# Tuning a minibinder against a MerR-type protein

The target is an HTH merR-type domain-containing protein from Bacillales: MKIGQFIKEVETTKDTVRHYEALHLLQPAWENTHRIYGQKEVEDFFVIKEMQSFGLSLTDIQALFHLKRQNGCGNPTLIEGVMTKLEDMREKIEEEEKQIQRKKHQLTETMQAIHLLAGDKNANL

The starting design is a 67-residue minibinder: STIERLLSLILGVLYKEIQELIELHRRYYPELSDEEVRRLVVNRIIEAHRAGYGPEEIVRIVRRKAQ

Backbone model:
């Protein structure tokens, strides 16, 4: 399919598609003077989106696609590269969770202090 | 799912083919939940890879195992 149909099918923008092509994340075939997008490009697009949704940068995703091109499918180096990125993501998510818990604790302590001010008239003469 | 997208990236099995295998297994294993069917297909794909099969053979083997 040509780019106009591809954009509609994957629900994206021309700028996004061109950006991914410039980064070598999408590599559509050429037919005469225009690019042709097939099932592989559809699947690659959604792999890129899935990885971004987990918090991987486009640079990380480029590194994984590079490993795939260099080592081939099913290669232990590619598997290890994917695992490393997933572990990095897990660590980031765990740190974010810790920050949320710290904020919840701080809020609870603040609310308790304000409650004492509002309800403890006899202690503050 | 994320697992199926990553298997497609890593193993070179098209995501569409993984989805077709899931639909086929759903027909042959009506007693299994959608989660159990997905897990069964993923495990069979990984098993075929560990046995040394390439992406085209993996699809053929896993399809045959459902039937």
């Amino acid at each position: 399919m040509k780019i106009g149909q591809f954009i509609k099918e994957v629900e994206t923008t021309k700028d996004t598609v061109r950006h991914y092509e410039a980064l070598h994340l999408l590599q559509p075939a050429w037919e005469n003077t225009h690019r042709i997008y097939g099932q592989k490009e559809v699947e690659d697009f959604f792999v890129i989106k899935e990885m971004q949704s987990f918090g991987l940068s486009l640079t990380d995703i480029q590194a994984l696609f590079h490993l795939k091109r260099q080592n081939g499918c099913g290669n232990p180096t590619l598997i290890e590269g994917v695992m490393t990125k997933l572990e990095d993501m897990r660590e980031k998510i765990e740190e974010e969770e810790k920050q949320i818990q710290r904020k919840k604790h701080q809020l609870t302590e603040t609310m308790q202090a304000i409650h004492l001010l509002a309800g403890d008239k006899n202690a503050n003469l | 799912s994320t697992i199926e997208r990553l298997l497609s990236l890593i193993l070179g099995v098209l995501y569409k083919e993984i989805q077709e295998l899931i639909e086929l297994h759903r027909r042959y294993y009506p007693e299994l939940s959608d989660e159990e069917v997905r897990r069964l297909v993923v495990n069979r794909i990984i098993e075929a890879h560990r046995a040394g099969y390439g992406p085209e053979e993996i699809v053929r083997i896993v399809r045959r195992k459902a039937q």

The site is mostly helical. The target offers a hydrophobic surface that includes V47, M51, F65, I79, V82 and L86, along with the acidic E43 and E50 and a loop containing C73 and G74. The binder's first helix lays T2, R5, L6, L9 and I10 against the site, its residues 14 to 16 meet target E43, and H49 in its third helix rests on target G74.

All structures and outcomes here are computed predictions, and none has been confirmed by experiment. Each trial modifies the parent sequence, meaning the best design so far, and is compared with it. Substitutions always refer to the binder.

## Trial 1: L9I

L9I likely disfavors complex formation and is dropped. In the first helix, L9 lies against target V47, M51, F65 and K68, with a backbone hydrogen bond to K68. The variant cannot be placed reliably on the target. Isoleucine is as large as leucine but branches nearer the backbone, suggesting that shape and reach matter here.

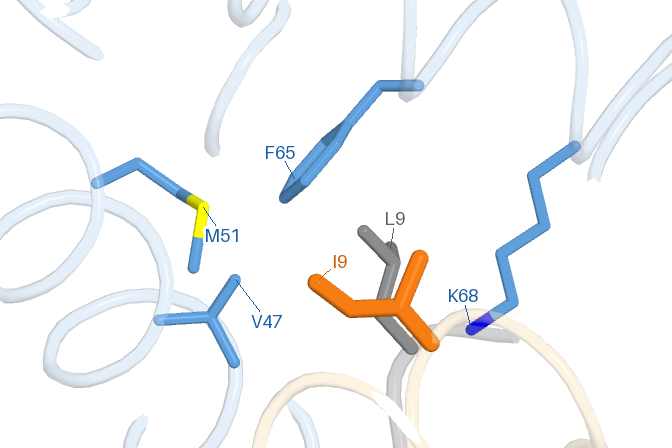
L9I beside target V47, M51, F65 and K68, with the old side chain in gray, the new one in orange and target residues in blue. Each close-up shows one of several predicted models, with close polar atoms joined by dashes; some don't hold up in repeat predictions, and the text doesn't count them.

## Trial 2: I10W

I10W reduces predicted binding relative to the parent sequence, which is retained. Binder I10 nestles against target I79 and V82, and its backbone hydrogen-bonds to that of target G74. With tryptophan, no dependable binding mode emerges, perhaps because the broad ring system does not fit this space.

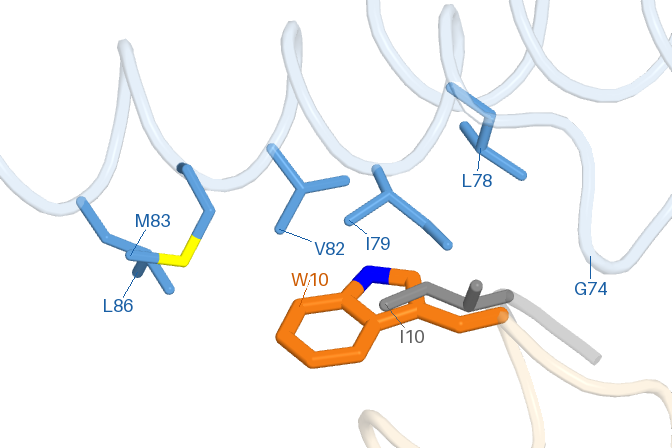
I10W with target G74, L78, I79, V82, M83 and L86.

## Trial 3: L14Q

For variant L14Q, predicted affinity is similar to that of the parent sequence, so it is not adopted. L14 sits in the loop after the binder's first helix and leans on target E43, as does glutamine. This contact apparently does not require a hydrophobic side chain.

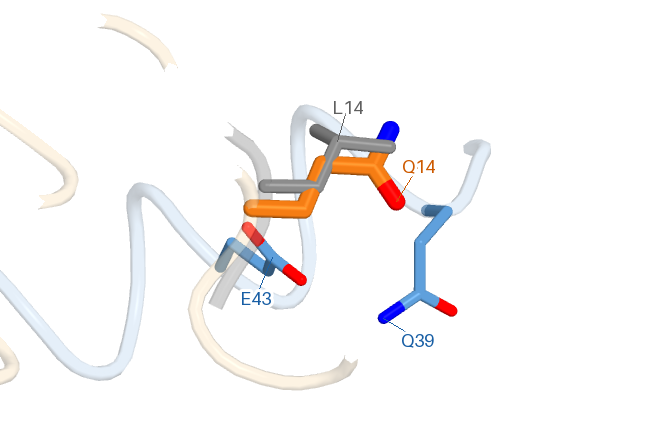
L14Q with target Q39 and E43.

## Trial 4: Y15K

The computed effect of Y15K on binding is unfavorable, and tyrosine stays. At the start of the second helix, Y15 rests against target E43 and forms a backbone hydrogen bond to it. Lysine could in principle pair with that glutamate, yet the variant's placement is uncertain. The ring's packing may be worth more than a complementary charge.

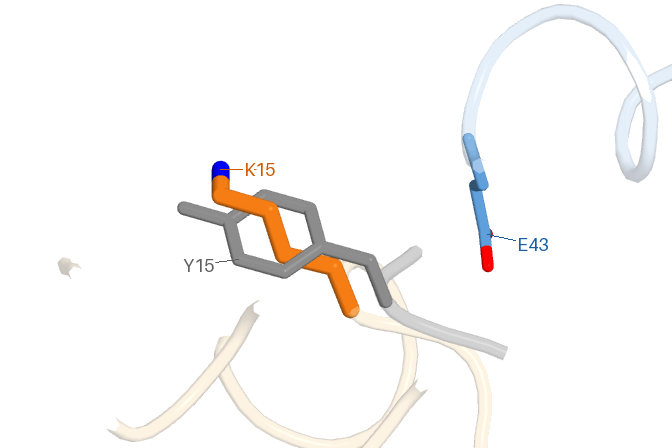
Y15K with target E43.

## Trial 5: L11V

L11V likely hinders complex formation and is discarded. L11, in the first helix, only grazes target C73 and G74, but with valine there is no convincing model of the complex. Such light contacts do not explain the loss.

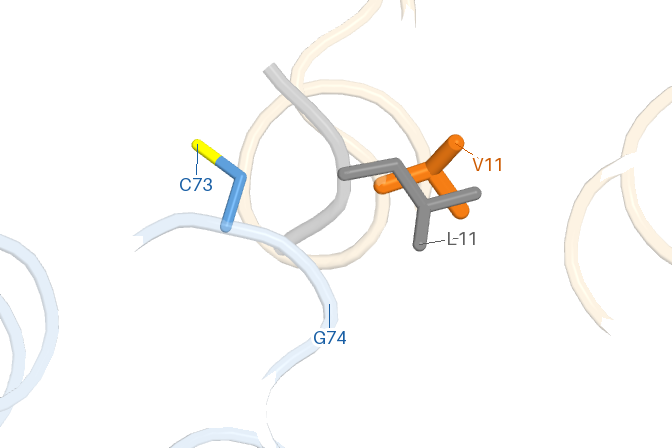
L11V with target C73 and G74.

## Trial 6: L14S

L14S improves predicted binding and becomes part of the parent sequence. Leucine lies against target E43, whereas serine hardly reaches it, so added contact is not the explanation. A small polar residue may suit the binder's loop better than the longer leucine or glutamine.

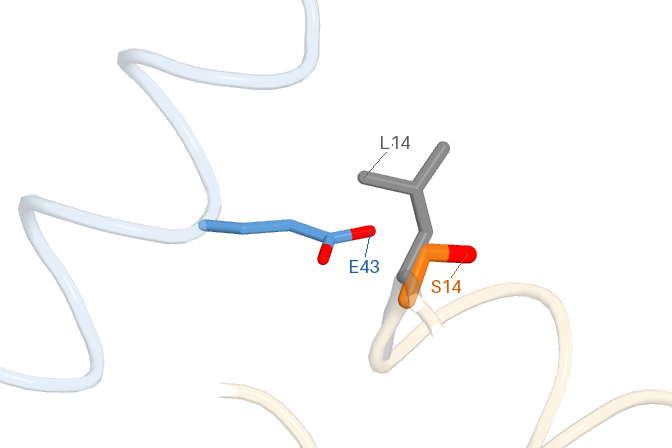
L14S with target E43.

## Trial 7: R5Y+K16P+H49G

Variant R5Y+K16P+H49G has far lower predicted affinity than the parent sequence and is rejected. Before the change, R5 lies along target F46, V47 and E50, K16 in the second helix makes a backbone hydrogen bond to target E43, and H49 touches target G74. Afterward, the binder has no reliable position.

Tyrosine removes a positive charge near target E50, proline has no backbone NH to donate, and glycine has no side chain to pack. Any of these could contribute.

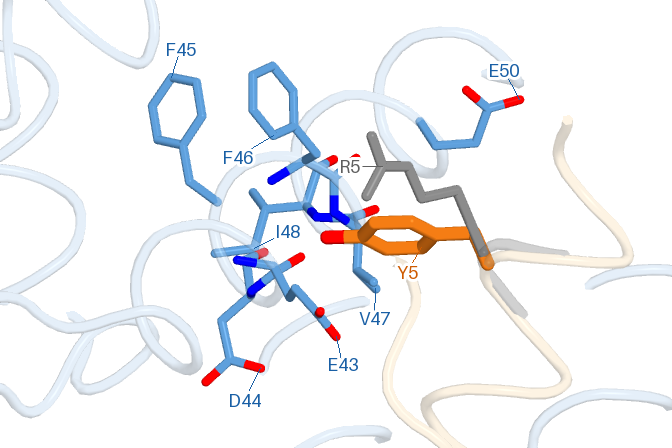
R5Y, with the variant laid onto the earlier design's pose, near target E43, F46, V47 and E50.

## Trial 8: R5Y+I10K+L11V

The prediction for R5Y+I10K+L11V is strongly unfavorable, so the parent sequence stands. The substitutions alter residues facing target F46, V47 and E50 (R5), I79 and V82 (I10), and the target loop (L11), and no trustworthy arrangement results. Lysine would bring a charge onto a hydrophobic patch, and L11V was already detrimental alone, but their shares of this loss cannot be separated from that of R5Y.

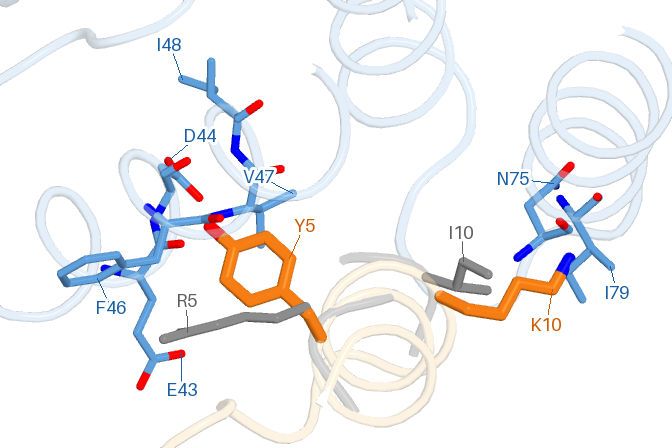
R5Y and I10K, with the variant laid onto the earlier design's pose, near target E43, F46, V47, N75 and I79.

## Trial 9: R5S+L9H+Y15N

R5S+L9H+Y15N likely disfavors complex formation by a wide margin and is not kept. In the parent sequence, R5 covers target F46, V47 and E50, L9 covers V47, M51 and F65, and Y15 covers E43. The variant's contacts are too uncertain to describe. Shorter or more polar side chains plausibly give up packing, though no single substitution can be blamed.

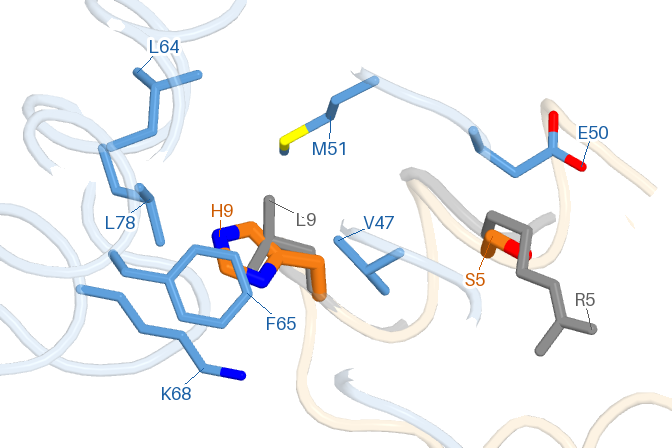
L9H and R5S with target V47, E50, M51, F65 and K68.

## Trial 10: L11A

L11A sharply reduces predicted binding, and leucine is retained. As with valine, a residue that merely brushes target C73 and G74 is replaced, and the complex becomes ill-defined. Since both smaller side chains fare poorly, leucine may support the binder's own fold or position its first helix, although the target contacts cannot establish this.

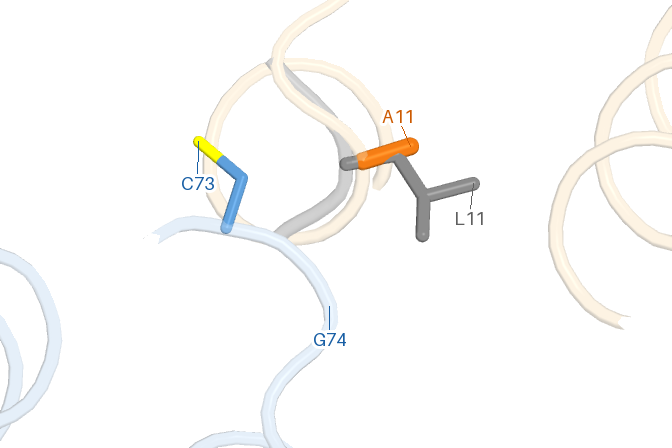
L11A with target C73 and G74.

## Trial 11: R5E+L6P+K16R

For R5E+L6P+K16R, expected affinity is much lower, and none of the substitutions is carried forward. R5 originally meets target F46, V47 and E50, L6 sits against target M51 and L86, and K16 has its backbone bond to target E43. The variant finds no clear seat on the target. Glutamate could repel E50 and proline could disrupt the first helix. K16R is chemically milder, but its effect is not isolated.

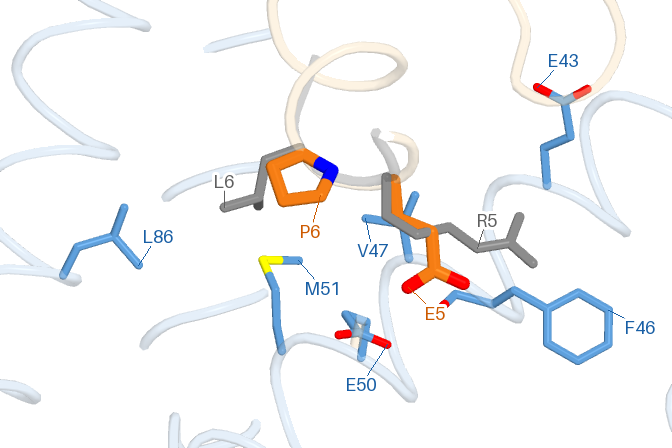
R5E and L6P, with the variant laid onto the earlier design's pose, near target F46, V47, E50, M51 and L86.

## Trial 12: L9D

The computed verdict on L9D is strongly unfavorable, leaving the parent sequence unchanged. Leucine fits against target V47, M51 and F65, while aspartate yields no credible bound structure. Burying a short, charged side chain among these nonpolar residues would probably cost both hydration and packing.

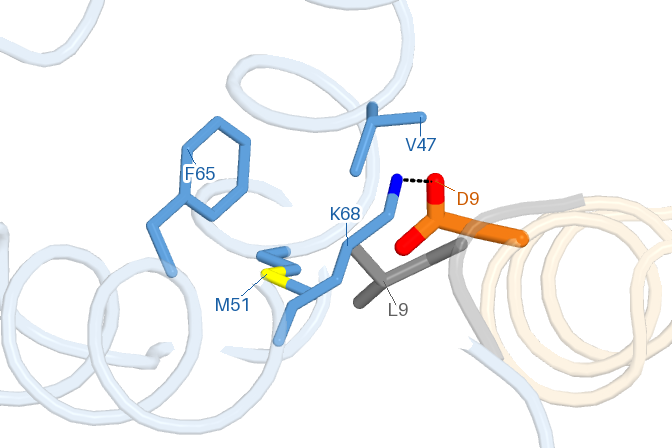
L9D with target V47, M51, F65 and K68.

## Trial 13: L9F

L9F likely favors complex formation, and it joins L14S in the parent sequence. Phenylalanine keeps leucine's contacts with target V47, M51 and F65 and the backbone hydrogen bond to K68. It also presses against target L64, K68, L78 and V82. The pocket seems to have room that leucine leaves unfilled, and a preference for hydrophobic reach would also account for the losses with isoleucine and aspartate.

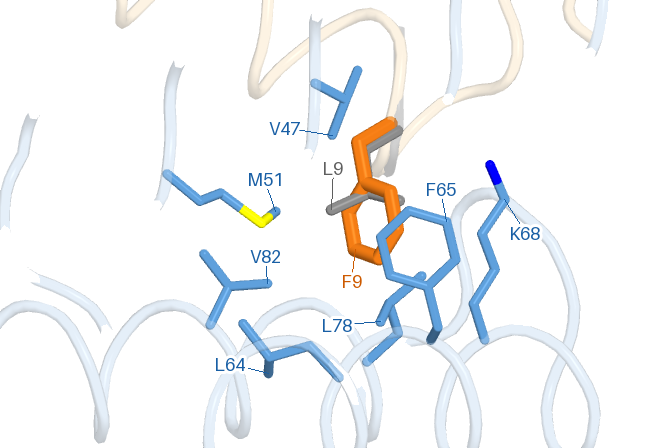
L9F with target V47, M51, L64, F65, K68, L78 and V82.

## Trial 14: V37T

V37T does essentially nothing to predicted binding and is not adopted. Neither residue makes a lasting target contact from this position in the third helix, and threonine's resemblance to valine in shape probably limits any disturbance to the fold.

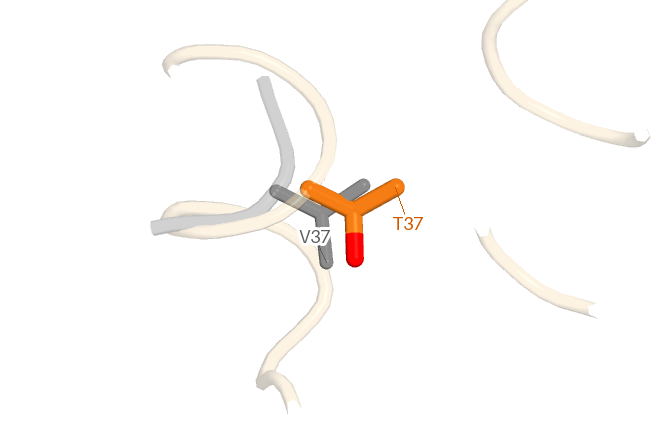
V37T, with no target residue close enough to be drawn.

## Trial 15: L6F+S8Y+R44Y

Variant L6F+S8Y+R44Y has higher predicted affinity and becomes the parent sequence. In the first helix, F6 preserves leucine's contacts with target M51 and L86 and adds V82. Where S8 only skimmed target V47 and K68, Y8 lies against E43 and D44 and hydrogen-bonds to D44. Binder S14 also gains a hydrogen bond to target E43.

Binder position 44, in the third helix, has no consistent target contact before or after. The new interactions point toward F6 and Y8, but the improvement can be assigned only to the whole set.

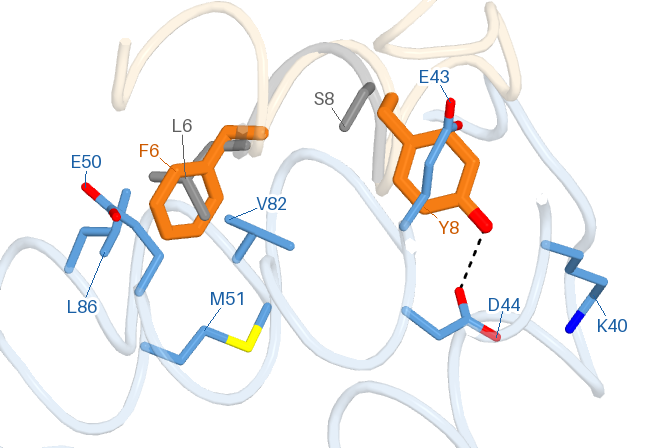
L6F and S8Y with target E43, D44, M51, V82 and L86.

## Trial 16: I10F

The modelled effect of I10F on binding is strongly unfavorable, so isoleucine stays. Phenylalanine retains the backbone bond to target G74 and the packing against I79 and V82. Elsewhere, binder F6 picks up target F54, Y8 picks up V47, and F9 regains a contact with L78 that the parent sequence had lost.

These contacts do not explain the drop. Taken with I10W, it suggests that an aromatic ring fits poorly here, and it shows that more contacts need not mean a better design.

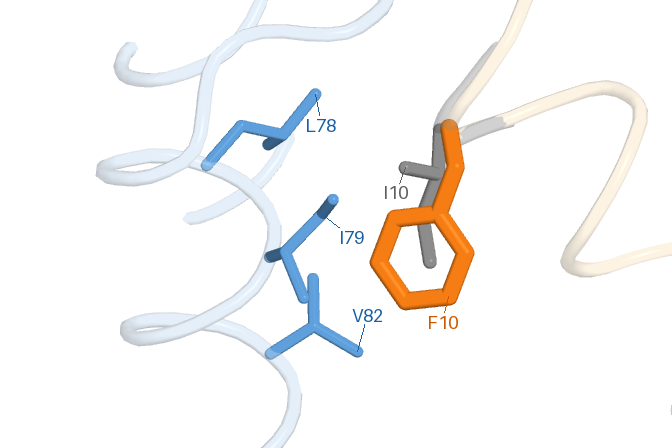
I10F with target L78, I79 and V82.

## The final design

The best design overall carries L6F+S8Y+F9 in the first helix, where F9 comes from L9F, together with L14S+R44Y: STIERFLYFILGVSYKEIQELIELHRRYYPELSDEEVRRLVVNYIIEAHRAGYGPEEIVRIVRRKAQ

Its predicted binding is far better than that of the starting design, and its interface is modelled with confidence.

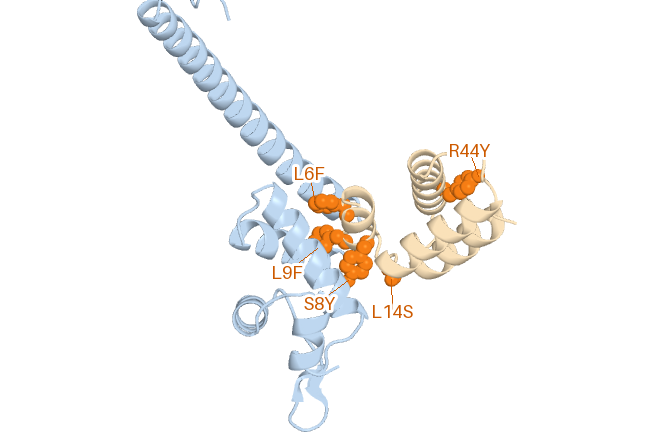
The final complex, with the target in pale blue, the binder in pale orange and the side chains that differ from the start as orange spheres.

## What this target wants from a binder

The predictions favor a first helix whose hydrophobic side chains match the target's shape. Binder position 9 does best with phenylalanine, reaching among target V47, M51, L64, F65 and V82. Its neighbor at position 10 prefers isoleucine against target I79 and V82, with a backbone bond to G74. Phenylalanine at 6, on target M51, V82 and L86, and tyrosine at 8, bonded to target D44, are favored as part of a set with R44Y.

Around this core, the favored design engages the target's acidic residues. Binder T2 and R5 meet E50, while a small polar serine at 14 joins the backbone bonds at Y15 and K16 in holding E43. The predictions also favor keeping tyrosine at 15 and leucine at 11, however little that leucine touches the target.

They argue against isoleucine or aspartate at 9, aromatic rings at 10, smaller side chains at 11 and lysine at 15. Replacing R5 or H49, or placing proline at 6 or 16, also looks risky, although that evidence comes only from combined substitutions.